# Reshaping a nanobody's interface with the phosphatase Stp

The target was serine/threonine phosphatase Stp from Bacillales: MIKTVHVSHVGCVRPVNEDSVFVSTLEHGYTLGVVADGMGGHLAGDTASRLAVDTVAEDLSSLEQDMSMESIRAALGDAILHANAVIYREASADERLHNMGTTIVAVLLRGSEGYIGHIGDSRAYKVVPGQVIRLTDDHTLVNELFKSGQITEDQLETHPRKNVLSRALGTDVDVTVELTPVTIGEGEVLLLCSDGLSNRVSRELIGQISGSLDLPLEERADRLLQLALLAGGEDNITVAMFEHQEEVVGQRIKGWDS

The starting nanobody, numbered sequentially along its chain, was: QVQLQESGGGLVQAGGSLRLSCAASGSLGIIMIMGWYRQAPGKEREFVAAIDRGLYTYYADSVKGRFTISRDNAKNTVYLQMNSLKPEDTAVYYCAVVELRGTLRSYWGQGTQVTVSS

Predicted starting complex, target first:
Amino acid sequence: MIKTVHVSHVGCVRPVNEDSVFVSTLEHGYTLGVVADGMGGHLAGDTASRLAVDTVAEDLSSLEQDMSMESIRAALGDAILHANAVIYREASADERLHNMGTTIVAVLLRGSEGYIGHIGDSRAYKVVPGQVIRLTDDHTLVNELFKSGQITEDQLETHPRKNVLSRALGTDVDVTVELTPVTIGEGEVLLLCSDGLSNRVSRELIGQISGSLDLPLEERADRLLQLALLAGGEDNITVAMFEHQEEVVGQRIKGWDS
Amino acid sequence: QVQLQESGGGLVQAGGSLRLSCAASGSLGIIMIMGWYRQAPGKEREFVAAIDRGLYTYYADSVKGRFTISRDNAKNTVYLQMNSLKPEDTAVYYCAVVELRGTLRSYWGQGTQVTVSS
């Protein structure tokens, strides 16, 4: 079964938490997680990220039993495109929301298998014993420059525009959703996060904490939050975690035996 | 309002050892996590080590096995024992603390210079 946890915190510097998160187990063995990092000024980013999360959650609230992986991919992609249209329309209709947008990283699982959809620099990681795998590439100017051969990998961290997004949800009528298959094997952890975690806590530390199977998932999430805060807490911080737990023999068998 | 007093920096030859300490004073809340970052000239500040209130420890890969972090909860003091020092460890080392006092609050020290000569 997939155990879930999420935490979200304003940090120590920002006056408002413009991240939004939704995590739920759904009927028919589906799991949905959504993390959105809002932007566009202090008044608009909160609205953009909330609209993204709410639209995706509503669209995916009533999934048919036993959808194929292709249908899961399409449903997730369509939900994110719908969120783009909703945010764009709201921004066009209200001057206070002008130029609002958000990142999004979302997962839709049937059992332990499904898809990740993302736009922006919020990330997905899979943690397996001894290894942390980043499942998403940031949609940033520097990553586009790197992929086109204009800068080297070494220059990614030092580039003066390293934090400039190349894609955001809700800022244009059209957007391309990147969709990536994922499977969470037994004892493995999927982690979705906003850049308040990933910019402050190394991939290696994320893996060390997320993979600490001797700790409850909730405590692992709290420790990741504390490490991001230790680094200064300069941004909003959001983490969602999904662990494929082995069947708990003592609890299930004991309840059966008892 | 938390004040951080760092000490123990200095000049040492490669292969040598230093012990840094950082005392957090003025706290009326709970010190949740304490740690160390470092910044070499021309580089971004990077994580070194941290220890939480339950004494769980965290290390950057570059220092694992050479550095040991510890903490005295009664004194709100964190220590970094740095062994087998390399020239690459040369940096300003900053103490960092998270305090819970109503809300979570983050603090940085002023830094202490560690210089490792060849």

All structures and outcomes described here were computed from models of the binding interface, not measured.

## The two ends of CDR3

With Ala96→Val, at the base of the nanobody's CDR3, the modelled interface deteriorated. Alanine had rested against the target's Leu230, whereas the variant could not be placed reliably. A branched side chain may have been too bulky here. The starting design remained the incumbent, the best design so far.

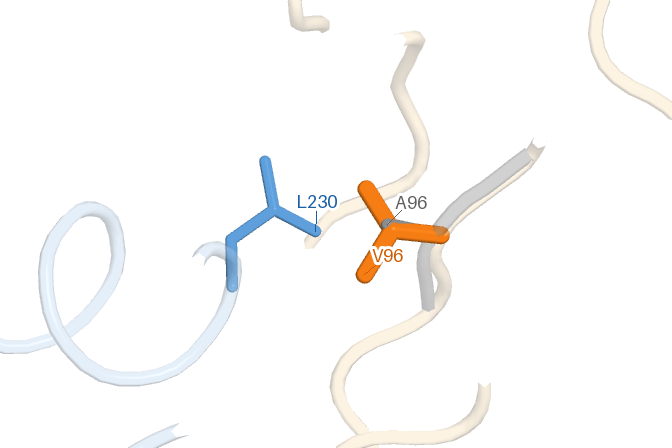
Ala96→Val is overlaid on the earlier pose beside Leu230, with the old side chain gray, the new one orange and the target residue blue. These views use one predicted model apiece and draw its polar contacts as dashes; a bond that most other predictions lack is treated as absent in the text.

Ser106→Thr, at the other end of CDR3, was expected to give a far weaker binder. Serine had hydrogen-bonded to the backbone of the target's Leu229 and nestled against its loop residues Cys12 and Gly232. No dependable binding mode emerged for threonine, which keeps the hydroxyl but adds a methyl group, suggesting that space was tight.

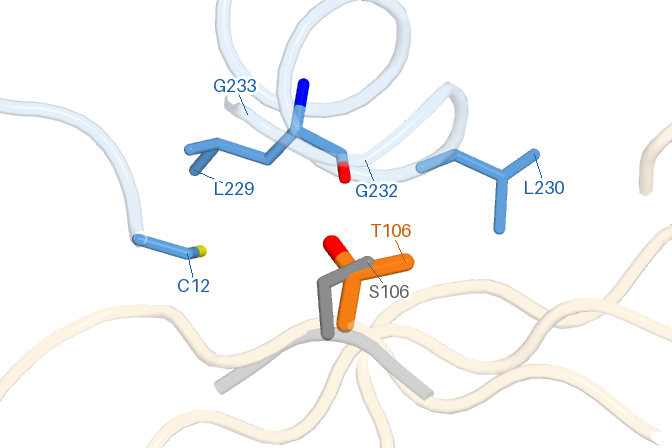
Ser106→Thr is overlaid on the earlier pose near the target's Cys12, Leu229 and Gly232.

## Polar contacts in CDR2 and CDR3

The modelled interface deteriorated after Tyr56→Asp in CDR2. Tyrosine had hydrogen-bonded to the target's Ser212 and leaned on its Arg223. Aspartate might seem a natural partner for arginine, but the variant's placement was uncertain. Perhaps the short carboxylate gave up water without reaching a compensating partner.

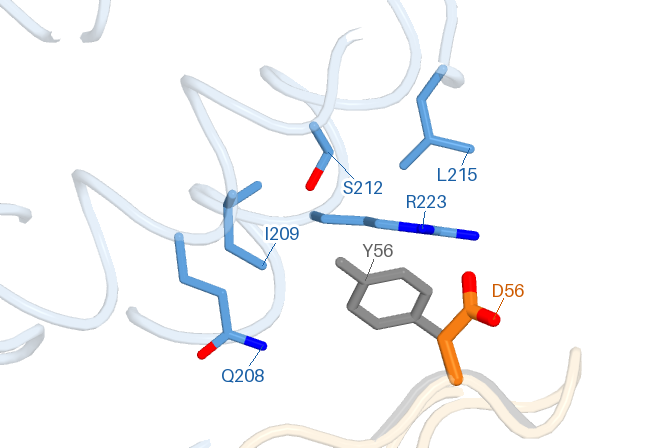
Tyr56→Asp is overlaid on the earlier pose near the target's Ser212, Leu215 and Arg223.

Back in CDR3, Ser106→Leu was predicted to weaken binding. Leucine cannot make serine's side-chain hydrogen bond to the backbone of the target's Leu229, and the model found no convincing arrangement. Together with the threonine result, this suggested that the position suited a side chain both small and polar.

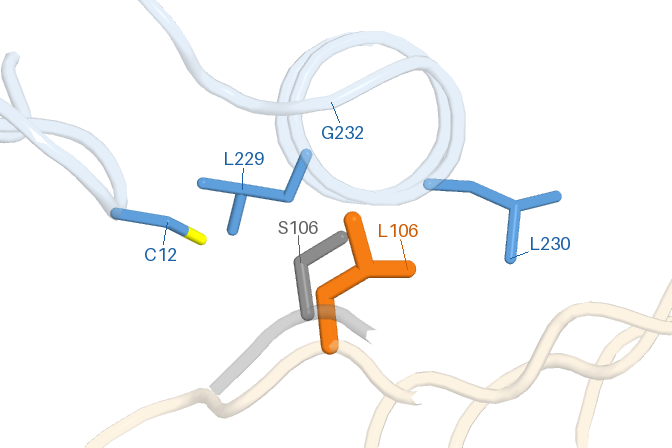
Ser106→Leu is shown with the target's Cys12, Leu229, Leu230 and Gly232.

Tyr56→Ala left predicted binding about the same. The CDR2 contacts with the target's Ser212 and Arg223 disappeared, and alanine found no lasting partner. Tyrosine therefore looked dispensable, although the nanobody also sat differently on the target, which clouded the comparison. The variant was not kept.

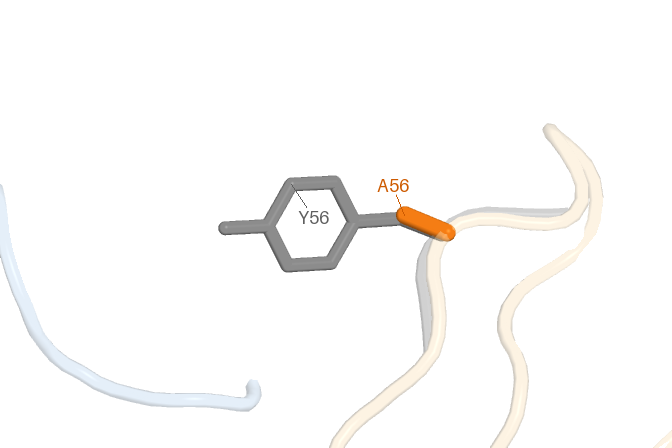
Tyr56→Ala is shown with the old binder overlaid on the new pose and no target residue close enough to draw.

A weaker binder was expected from Asp52→Asn, also in CDR2. Aspartate had formed a salt bridge with Arg223 on a target helix, and with asparagine the complex could not be modelled with confidence. Because the two side chains are nearly the same size, the lost charge was the likely cause.

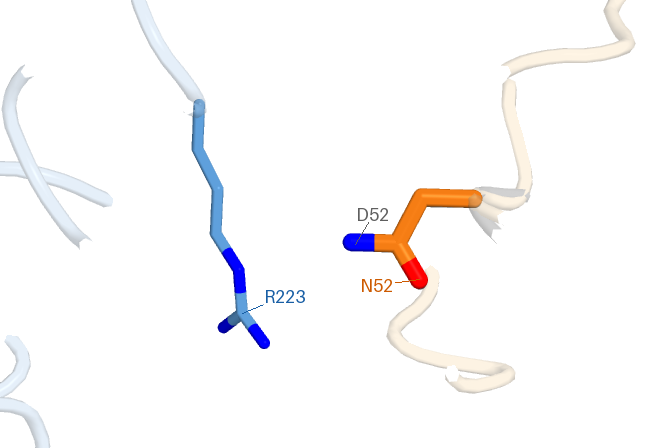
Asp52→Asn is overlaid on the earlier pose beside the target's Arg223.

## CDR3 against the helical leucines

Val98→Phe made the modelled interface deteriorate sharply. Valine had fitted against the target's Leu229 and Leu230, but the variant had no trustworthy placement. Phenylalanine is hydrophobic too, so the trouble probably lay in accommodating its large ring.

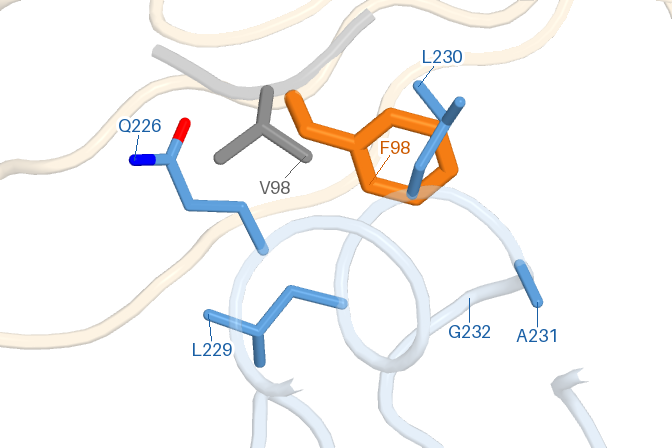
Val98→Phe is overlaid on the earlier pose near the target's Gln226, Leu229 and Leu230.

The Val98→Pro variant was also expected to be a far weaker binder, and its position on the target was unresolved. Proline is close to valine in size, but it constrains the backbone and lacks an amide hydrogen. It may have distorted the segment facing those leucines. The starting design was still the incumbent.

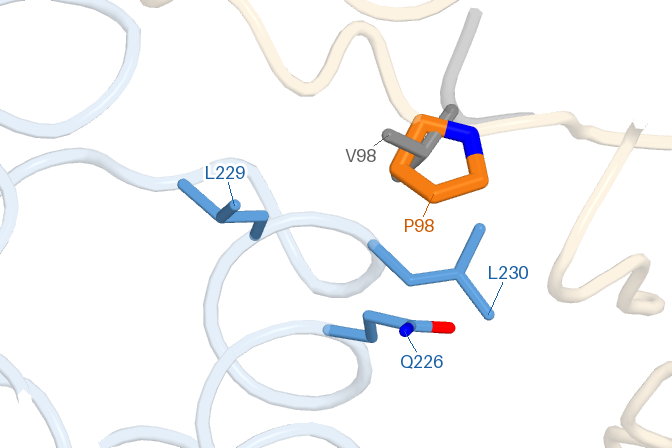
Val98→Pro is shown with the target's Gln226, Leu229 and Leu230.

## The CDR2 edge

With Tyr56→Met, the modelled interface improved. Methionine gave up the hydrogen bond to the target's Ser212 and only grazed its Leu215 and Arg223. Elsewhere, the nanobody's Thr103 gained a hydrogen bond to His9 on a target strand. A flexible, uncharged chain may have suited this edge, reaching further than alanine without aspartate's charge, though such light contact explained little. This variant became the incumbent.

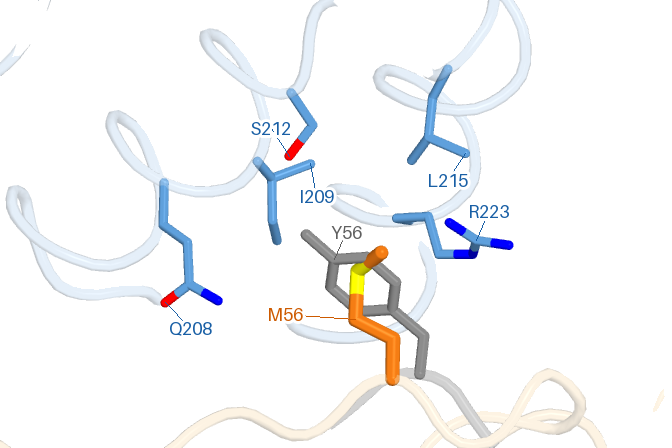
Tyr56→Met is shown near the target's Ser212, Leu215 and Arg223.

## Along CDR3 and CDR1

Arg101→Lys in CDR3 made no appreciable difference to predicted binding and was set aside. Neither positively charged side chain held a contact with the target. The bond between the nanobody's Thr103 and the target's His9 vanished, suggesting that it was not decisive alone.

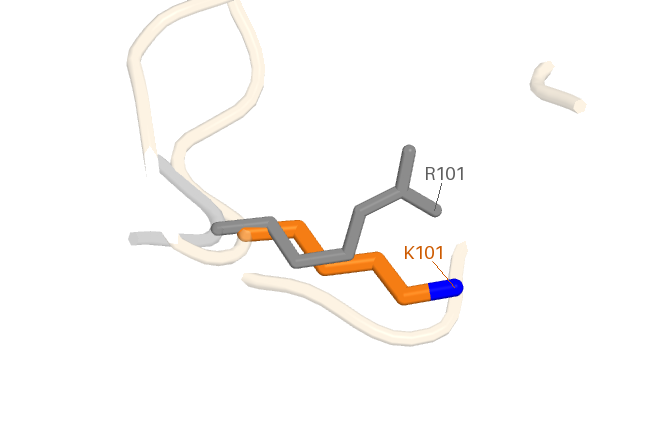
Arg101→Lys is shown with no target residue close enough to draw.

In CDR1, Met32→Tyr was expected to produce a far weaker binder. In the incumbent, methionine had only brushed the target's Gln226. Tyrosine pressed against that residue and hydrogen-bonded to the target's Asp222, while the nanobody's Met56 settled onto the target's Arg223. However, the nanobody's Ile33 lost its packing against the target's Leu227, and the Thr103 bond to the target's His9 broke. The ring may have gained its contacts at the expense of the wider fit.

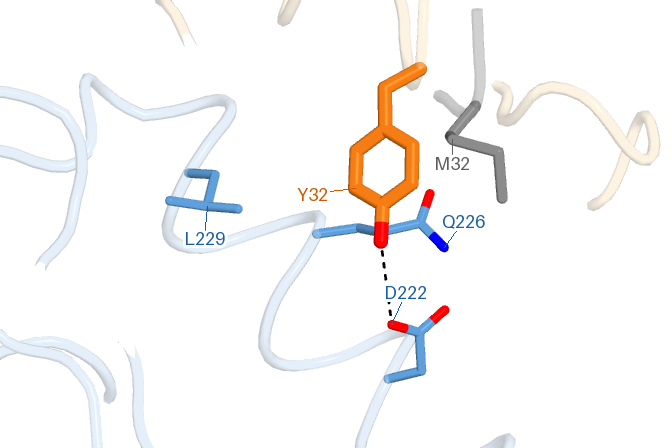
Met32→Tyr is shown with the target's Asp222, Gln226 and Leu229.

Glu99→Asp in CDR3 improved the modelled interface greatly. Neither acid touched the target consistently, and the only contact change was that the nanobody's Ser106 no longer lay against the target's Cys12. The contacts did not explain the gain, although a shorter side chain might have favored a more suitable loop shape. Asp99 joined Met56 in the incumbent.

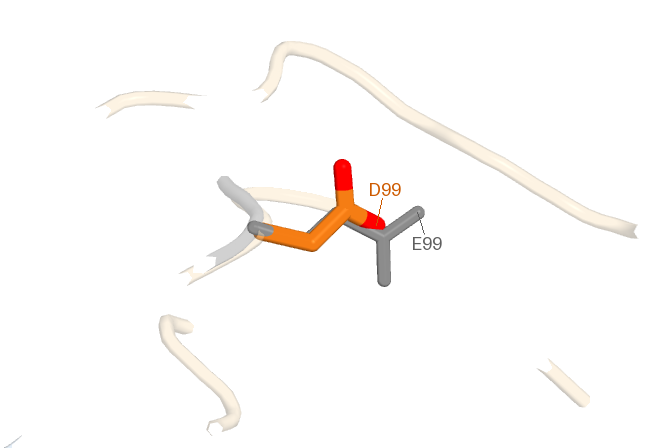
Glu99→Asp appears with no target residue near enough to include.

Predicted binding held roughly level with Ala96→Ser. At the base of CDR3, serine preserved alanine's packing against the target's Leu230 and added a hydrogen bond to that residue's backbone. The bond may merely have repaid the cost of taking a hydroxyl out of water. Given the valine result, small size seemed to matter most, and alanine stayed.

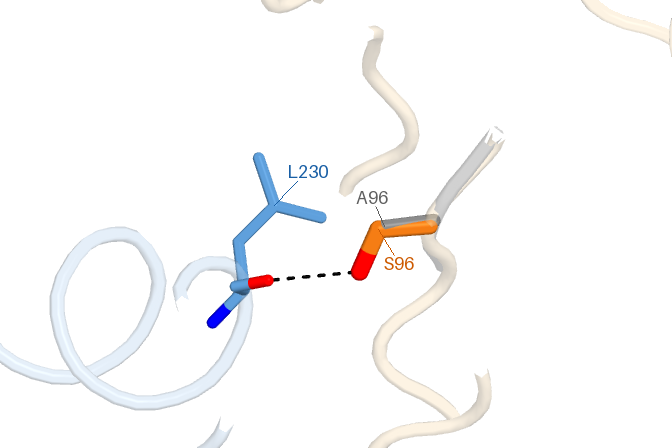
Ala96→Ser is shown beside the target's Leu230.

Leu100→Lys, further along CDR3, was expected to give a stronger binder. Neither residue made a persistent target contact, but the nanobody's Thr57 gained a backbone hydrogen bond with the target's Gln208. Lysine may have been better suited to solvent than leucine, though any link to that CDR2 bond was indirect. Lys100 was carried forward with Met56 and Asp99.

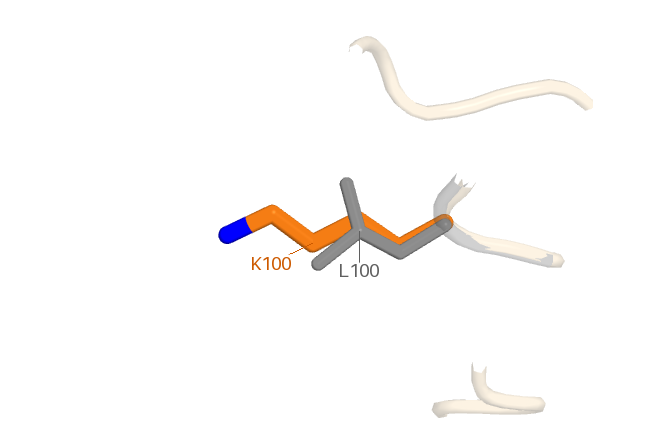
Leu100→Lys is shown with no target residue within drawing distance.

## CDR2 and CDR1 beside the target's Arg223 helix

The modelled interface deteriorated severely with Asp52→Lys. Aspartate had both lain against the target's Arg223 and formed a salt bridge with it, whereas the variant yielded no reliable complex. Repulsion between positive charges was a plausible cause, consistent with the milder setback from neutral asparagine.

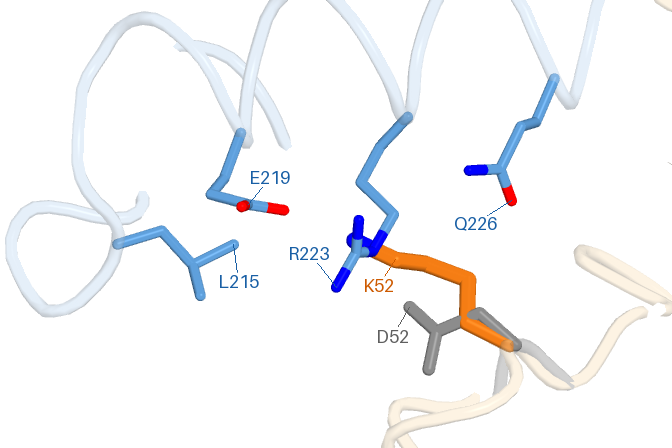
Asp52→Lys is overlaid on the earlier pose near the target's Glu219, Arg223 and Gln226.

Met32→Tyr, made this time on the updated incumbent, was predicted to yield a weaker binder. Both side chains packed against the target's Gln226. With tyrosine, however, the nanobody lost the hydrogen bonds from its Thr57 to the target's Gln208 and from its Thr103 and Leu104 to the target's His9. Again, the ring appeared to unsettle contacts elsewhere, and the incumbent stood.

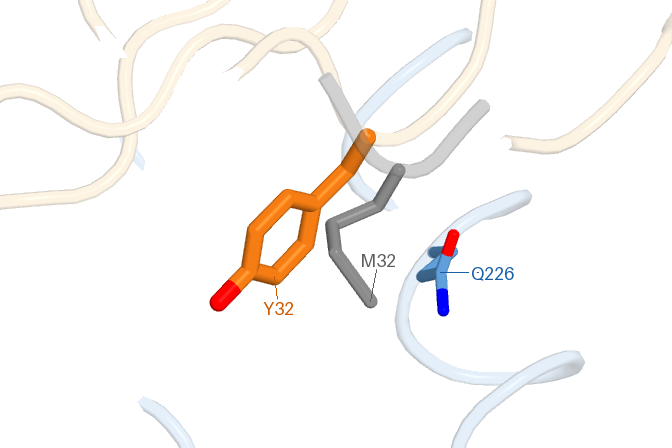
Met32→Tyr is shown beside the target's Gln226.

## The whole interface

The best design overall carried Tyr56→Met/Glu99→Asp/Leu100→Lys. Its interface was modelled with confidence, and it was expected to be a far stronger binder than the starting nanobody.

Its sequence was: QVQLQESGGGLVQAGGSLRLSCAASGSLGIIMIMGWYRQAPGKEREFVAAIDRGLMTYYADSVKGRFTISRDNAKNTVYLQMNSLKPEDTAVYYCAVVDKRGTLRSYWGQGTQVTVSS

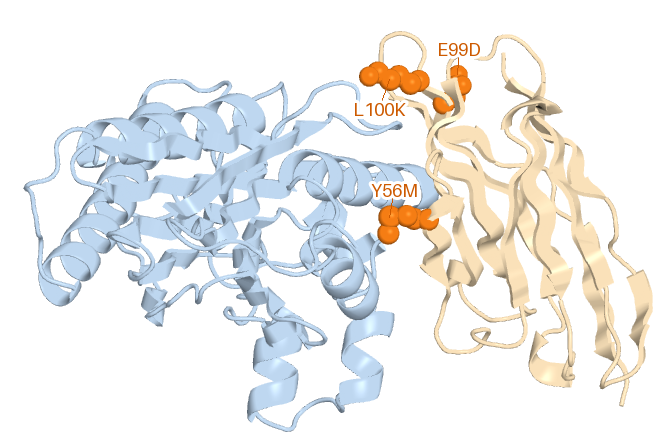
The final complex shows the target in pale blue and the nanobody in pale orange, with Tyr56→Met/Glu99→Asp/Leu100→Lys as orange spheres.

The predictions favored a close hydrophobic fit over the target's helices. The nanobody's Ile33, Ala96, Val98 and Leu104, with framework residues Tyr37 and Trp108, covered the target's leucine-rich stretch from Leu225 to Ala231. The nanobody's Phe47 and Tyr58 lay on the helix bearing the target's Leu205.

Around this patch, the preferred binder side chains were a negative charge at 52, opposite the target's Arg223, and a small hydroxyl at 106, facing the backbone of its Leu229. The models also preferred alanine or serine at 96, compact valine at 98, and flexible methionine at 32 and 56. Aspartate at 99 and lysine at 100 were favored without lasting target contacts, so loop positions beside the interface also deserved attention.

The predictions argued against extra bulk at 96, 98 or 106, proline at 98, tyrosine at 32, aspartate at 56, and removing or reversing the charge at 52.